The target was small ribosomal subunit protein bS6 from Chitinophagaceae.

Target sequence: MNNYELMVIFTPVLSEEDFKASQKKYEDFIAENGGGTVHSAPWGLKSLAYPIQKKTTGIYWILEYTGPSDLNEKLKIQLLRDEQVMRHMVTRLDKYAVEYNYKKRNGGFAVTEKTEG

Starting minibinder sequence: GEEKKMLEAYAKRLKKRLRFPFGDKLSVFVEIEKDGDNMRLVIRFSPSFKPEDAEKFKEAARDFLNQ

A model of the two together, with the target as the first chain:
């Protein structure tokens, strides 16, 4: 049983109801295959720095979940077959990443940025 | 300590998140620096960026940090 993060960019033409239905579909798929949702973060419509599939925006969804090591192969197939998904990425989270996510959701960290080297 | 390890884990993830829509088209480095008693993340982009592209990526980084 491992911790993972799924990041998805959906086509911007999805309605709010289709976006919610897609989130439920993938969460149900994870649950049916021995996993579980930890946190769903529908970030919504975001501008892209340059186009993906000639789109300049996309609908972002971030899902933290748990599952057995073979879940992601099955999940990836579903994502690749989904015409609504423009991009997806799965990242394995270690215990420090999981703790960071929990604390950030509960207001535990302020992070500053400095750009350009 | 434990806080530094959590920031290091986040820095690795932030790099992946920032590159995610673009794959290998974007060179991004995320590092941790001391800022007095605090830690901060430093985001460096490819030197070949146009100023307007750099602002788009800075805005995306802020959005990710605020989620």
């Amino acid at each position: 049983m491992n911790n993972y993060e799924l990041m998805v960019i959906f086509t911007p033409v999805l309605s709010e109801e289709d976006f919610k239905a897609s989130q439920k579909k993938y969460e149900d798929f994870i649950a049916e295959n021995g996993g579980g949702t930890v946190h769903s973060a529908p970030w919504g419509l975001k501008s892209l720095a340059y186009p993906i599939q000639k789109k300049t925006t996309g609908i972002y969804w971030i899902l933290e979940y748990t599952g057995p090591s073979d879940l992601n192969e099955k999940l990836k197939i579903q994502l690749l077959r989904d015409e609504q998904v423009m991009r997806h990425m799965v990242t394995r989270l270690d215990k420090y990443a999981v703790e960071y996510n929990y604390k950030k959701r509960n207001g535990g960290f302020a992070v500053t940025e400095k750009t350009e080297g | 300590g434990e806080e530094k390890k959590m920031l290091e884990a986040y820095a690795k993830r932030l790099k992946k998140r920032l590159r995610f829509p673009f794959g290998d088209k974007l060179s991004v480095f995320v590092e941790i620096e001391k800022d007095g008693d605090n830690m901060r993340l430093v985001i460096r982009f490819s030197p070949s960026f146009k100023p307007e592209d750099a602002e788009k990526f800075k805005e995306a980084a802020r959005d990710f940090l605020n989620q």

All structures and binding effects described here were predicted by computation, and none was measured experimentally.

The first step, Phe22Tyr in a binder loop, was predicted to be beneficial. The starting design could not be placed reliably on the target, whereas Tyr22 lay against target Ala49 and Tyr50 and hydrogen-bonded to the Ala49 backbone. The added hydroxyl probably helped to anchor the loop. The edit was kept.

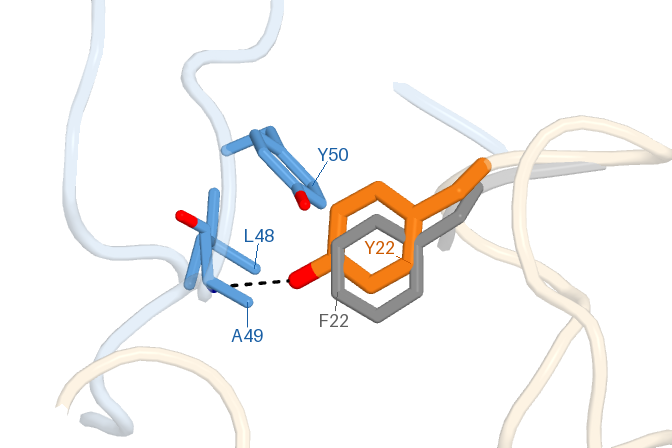
Phe22Tyr beside target Leu48, Ala49 and Tyr50, with the old side chain gray, the new one orange and target residues blue. Here and below, any dashes link polar atoms that lie close in one sampled model; some don't hold up in repeat predictions, and the text doesn't count them.

Adding Phe45Tyr in the second strand and Ala61Val in the second helix was predicted to improve binding. Phe45 had only grazed target Glu116, but Tyr45 rested along target Thr115 to Gly117 and formed a backbone hydrogen bond with Glu116. Val61 made only marginal contact. Firmer strand pairing was a plausible cause, although neither edit was tested alone. Both were carried forward.

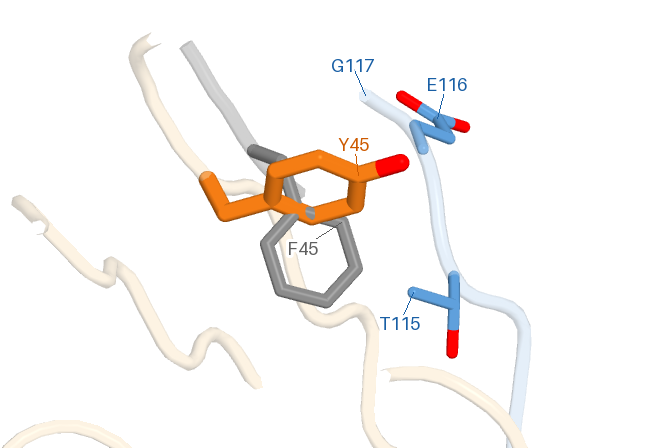
Phe45Tyr with target Thr115, Glu116 and Gly117.

With Ala60Leu and Leu65Ile in the second helix, the design was predicted to bind more tightly. Leu60 reached target Lys46, where alanine had made no lasting contact. Ile65 preserved the contacts with target Lys104 and Glu113 and added Val111. The pair may have buried more nonpolar surface, and this variant became the best design so far.

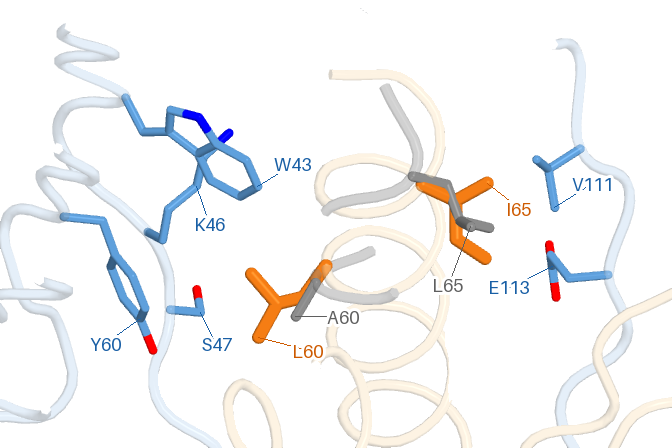
Ala60Leu and Leu65Ile among target Trp43, Lys46, Tyr60, Val111 and Glu113.

Arg40Glu in the second strand, with Phe64Leu in the second helix, was predicted to be strongly deleterious. Glu40 removed a like-charge pairing with target Lys114, in principle a favorable change. However, Phe64 had touched target Met7, Trp43, Tyr60 and Ile62, and leucine retained only Trp43. Poorer filling of this hydrophobic patch was the likelier cause. Neither edit was kept.

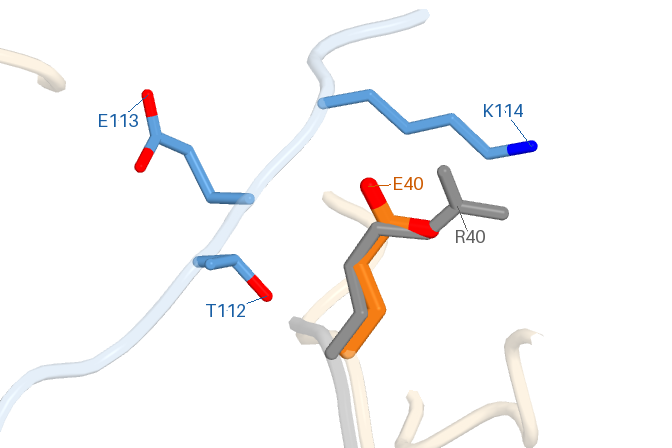
Arg40Glu beside target Thr112, Glu113 and Lys114.

The next step, Glu3Trp and Phe20Leu in the first helix, was predicted to be beneficial. Trp3 met target Phe109, as glutamate had, but offered it an aromatic partner. Leu20 touched the same target residues as phenylalanine: Met7, Ile9, Arg87, His88 and Met89. Nearby, binder Pro21 replaced Tyr22 against target Ile52. The contacts did not reveal which edit mattered, and both were retained.

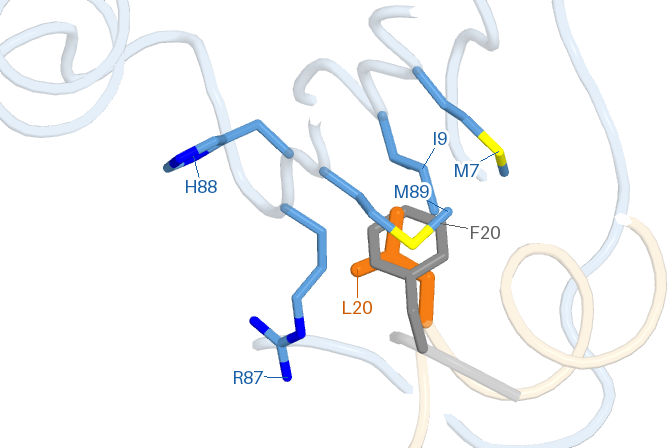
Phe20Leu among target Met7, Ile9, Arg87, His88 and Met89.

Phe57Met, in the second helix, was predicted to impair binding and was dropped. The ring had rested on target Thr115, whereas methionine found no steady partner, and binder Ser48 lost its hydrogen bond to target Gly117. The rigid ring probably helped to hold the target's C-terminal strand in place.

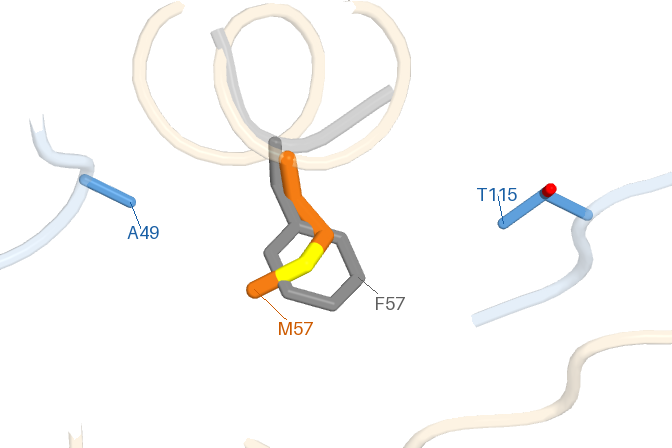
Phe57Met with target Ala49 and Thr115.

A variant with Met6Glu and Tyr10Phe in the first helix was predicted to bind far more weakly than the best design so far. It had no reliable pose and was discarded. Met6 had nestled among target Tyr96, Glu99, Tyr100 and Lys103, and binder Tyr10 had also touched target Tyr100. A carboxylate was probably ill suited to these aromatic and acidic neighbors, though loss of the hydroxyl could have contributed.

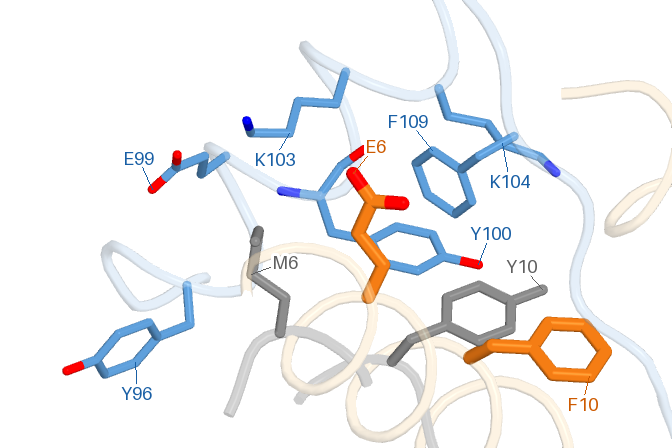
Met6Glu and Tyr10Phe overlaid on the earlier pose, near target Tyr96, Glu99, Tyr100 and Lys103.

Pairing Met6Glu with Arg44Lys in the second strand was predicted to impair binding severely, and neither was adopted. The binder again could not be placed with confidence. Arg44 had formed a salt bridge with target Glu116, and lysine preserved the charge. Met6Glu, now twice paired with a conservative edit, was the likely cause, although it was never isolated.

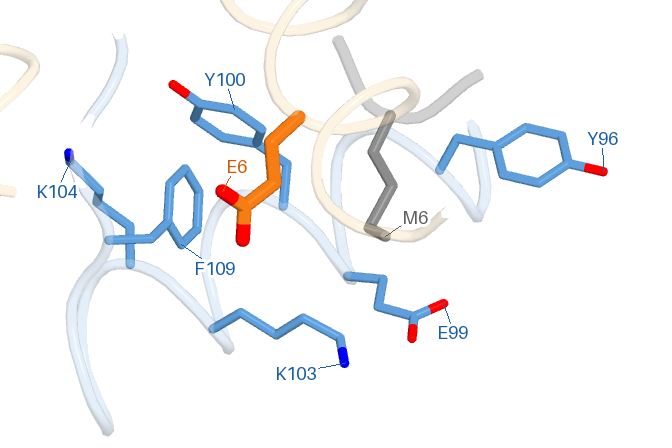
Met6Glu overlaid on the earlier pose, near target Tyr96, Glu99, Tyr100 and Lys103.

Ile43Leu and Tyr45Arg, both in the second strand, were predicted to be highly deleterious together and were rejected. The original residues had paired with the backbone of target Lys114 and Glu116 and covered Thr115, while the variant had no dependable pose. Replacing β-branched and aromatic residues, both good strand formers, may have undermined that pairing.

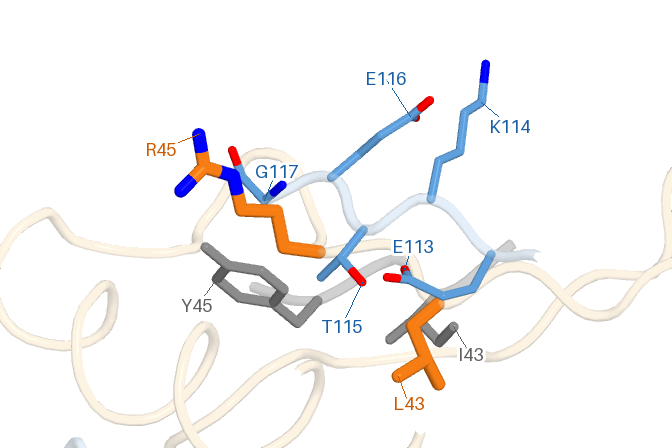
Ile43Leu and Tyr45Arg overlaid on the earlier pose, along target Glu113 to Gly117.

With Asp35Pro in the first strand and Val42Trp in the second, the design was predicted to bind much more weakly. Val42 had touched target Lys114, but tryptophan made no lasting contact, and the binder shifted on the target. Position 35 remained outside the interface. Either the bulky indole or proline's constrained backbone could have distorted the sheet, and both edits were dropped.

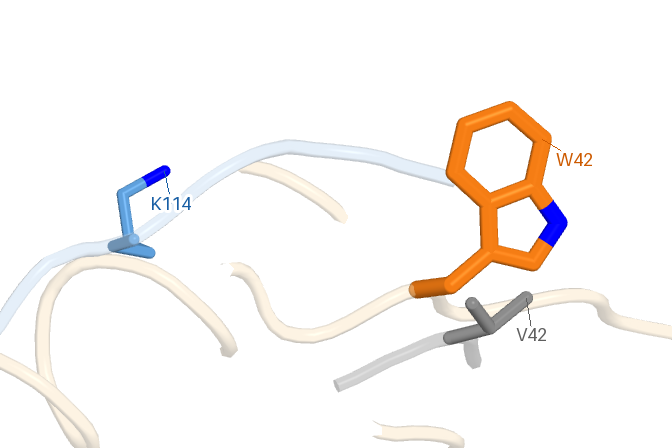
Val42Trp beside target Lys114.

The combination of Lys56His and Val61Asn in the second helix was predicted to impair binding greatly and was not kept. Histidine retained the contact with target Ser47, and Asn61 hydrogen-bonded to target Thr115, which valine had only brushed. Binder Leu7 lost contact with target Val111. These changes hardly explained so large an effect, although asparagine may have destabilized the helix.

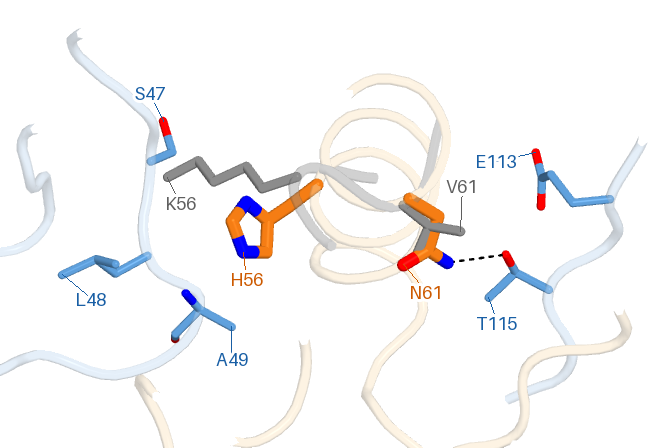
Lys56His and Val61Asn with target Ser47 to Ala49, Glu113 and Thr115.

Val42Ile was predicted to be roughly neutral, so valine stayed. Valine had lain against target Lys114, and isoleucine lightly touched both Lys114 and Glu116. This strand position apparently tolerated another β-branched residue without gaining from the extra carbon.

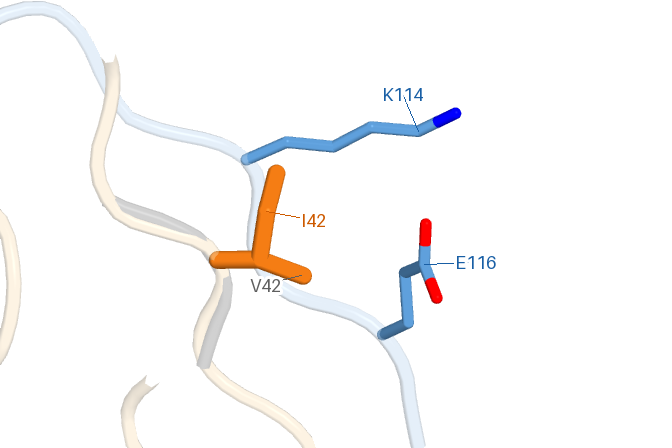
Val42Ile beside target Lys114 and Glu116.

Phe49Tyr in a loop, together with Lys56Glu in the second helix, was predicted to be deleterious. Tyr49 lost phenylalanine's contacts with target Ala49 and Tyr50, and Glu56 exchanged target Ser47 for glancing contacts with Leu48 and Ala49. Binder Tyr22 also lost its hydrogen bond. The pair seemed to loosen the hold on this target loop and was set aside.

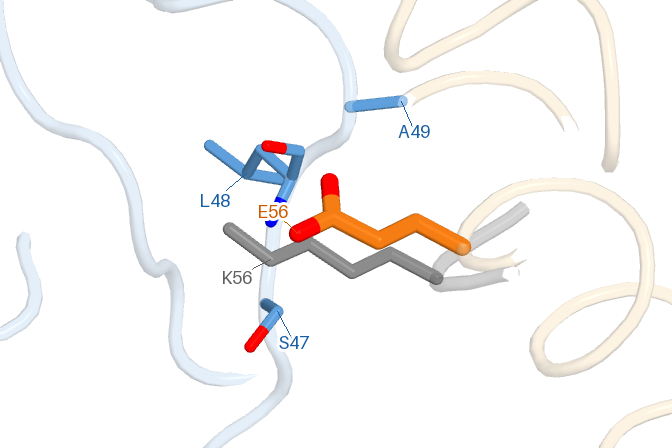
Lys56Glu near target Ser47, Leu48 and Ala49.

Weaker binding was predicted for Ile43Ala in the second strand with Pro47Gln in the following loop. Ala43 preserved the backbone pairing but no longer covered target Thr115. Gln47 hydrogen-bonded to target Tyr50, which proline had scarcely reached, yet this apparently did not offset the lost packing or loop rigidity. Neither edit was retained.

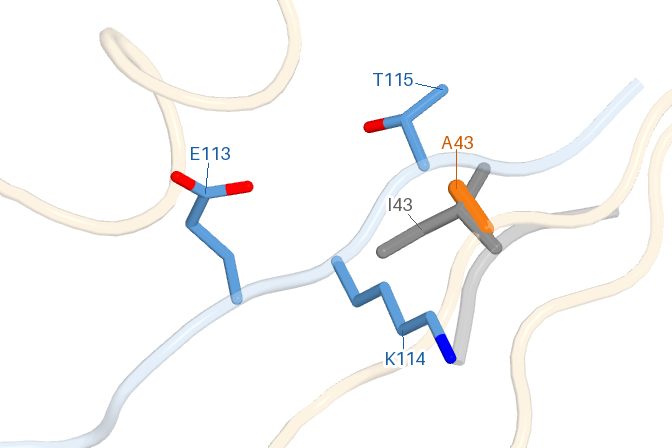
Ile43Ala beside target Glu113, Lys114 and Thr115.

In the first helix, Leu7Tyr with Leu20Gln was predicted to impair binding and was discarded. Tyr7 kept the contact with target Val111 and added Phe109. Gln20 hydrogen-bonded to the backbone of target His88 but lost Ile9. Placing an amide in this largely nonpolar site may have cost more than the new contacts returned.

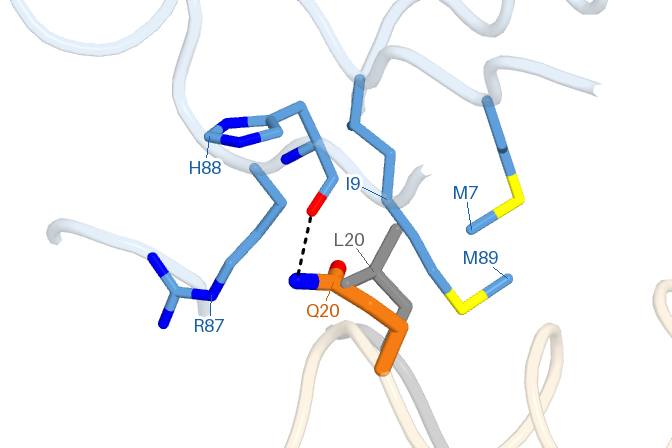
Leu20Gln among target Met7, Ile9, Arg87, His88 and Met89.

Phe49Ala in the loop and Gln67Phe at the C terminus were jointly predicted to be strongly deleterious. Ala49 no longer reached target Ala49 or Tyr50, and binder Phe57 left target Thr115. Phe67 gained contacts with target Ala41 and Ile62 but gave up glutamine's hydrogen bond to Trp43. Removal of the ring at binder position 49 was a plausible cause, though unproven. Both edits were dropped.

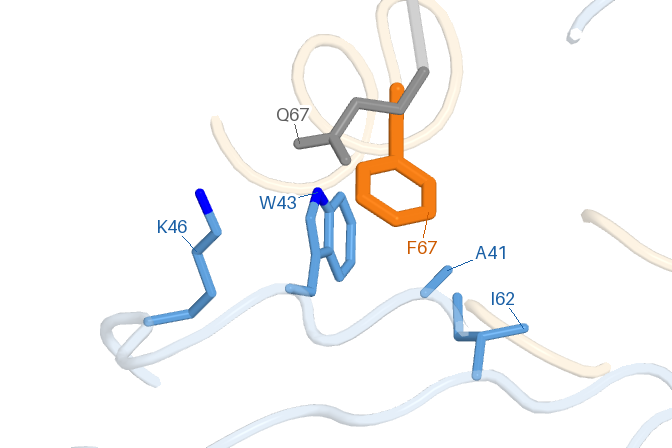
Gln67Phe near target Ala41, Trp43, Lys46 and Ile62.

Met39Phe, in the second strand, was predicted to leave binding essentially unchanged and was not adopted. Both side chains merely skimmed target Thr112, suggesting a peripheral position.

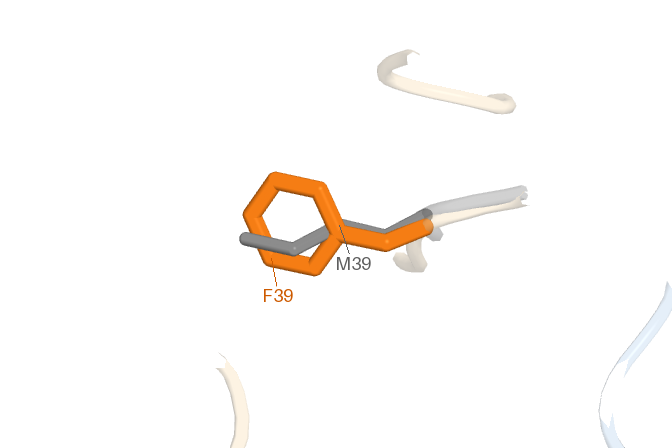
Met39Phe, with no target residue close enough to be drawn.

The best design overall came from the fifth step and was predicted to bind far more tightly than the start, with a confidently modelled interface. It carried Glu3Trp, Phe20Leu, Phe22Tyr, Phe45Tyr, Ala60Leu, Ala61Val and Leu65Ile.

Final sequence: GEWKKMLEAYAKRLKKRLRLPYGDKLSVFVEIEKDGDNMRLVIRYSPSFKPEDAEKFKELVRDFINQ

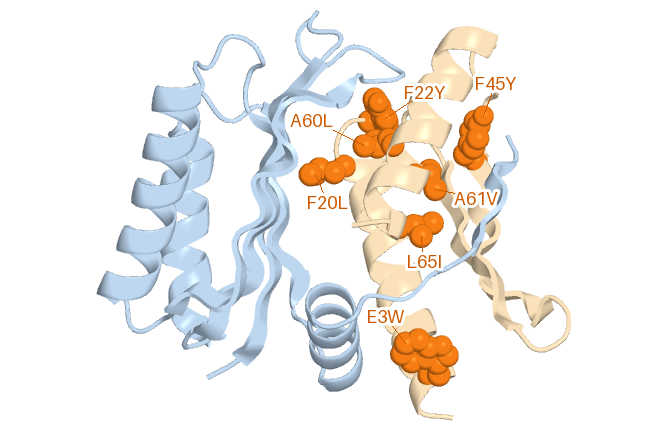
The final complex, with the target pale blue, the binder pale orange and side chains that differ from the start as orange spheres.

Overall, the predictions favored a binder strand, at positions 41 to 45, paired with target Thr112 to Glu116. This region suited a β-branched residue at binder position 42, with Ile43, Tyr45 and Phe57 covering target Thr115. At target Ala49 and Tyr50, they favored binder Phe49 and a hydrogen-bonding Tyr22, the only beneficial edit tested alone. Elsewhere they favored hydrophobic side chains: Met6 against target Tyr96 and Tyr100, Trp3 against target Phe109, Leu20 against target Met7 and Ile9, Phe64 and Leu60 around target Tyr60, and Ile65 against target Val111. The changes to avoid, inferred mostly from paired edits, were charged or polar residues at binder positions 6, 20 and 61, a very bulky residue at 42, and loss of the rings at 45, 49, 57 and 64. Variants that gained a hydrogen bond while giving up nonpolar packing were repeatedly predicted to bind more weakly.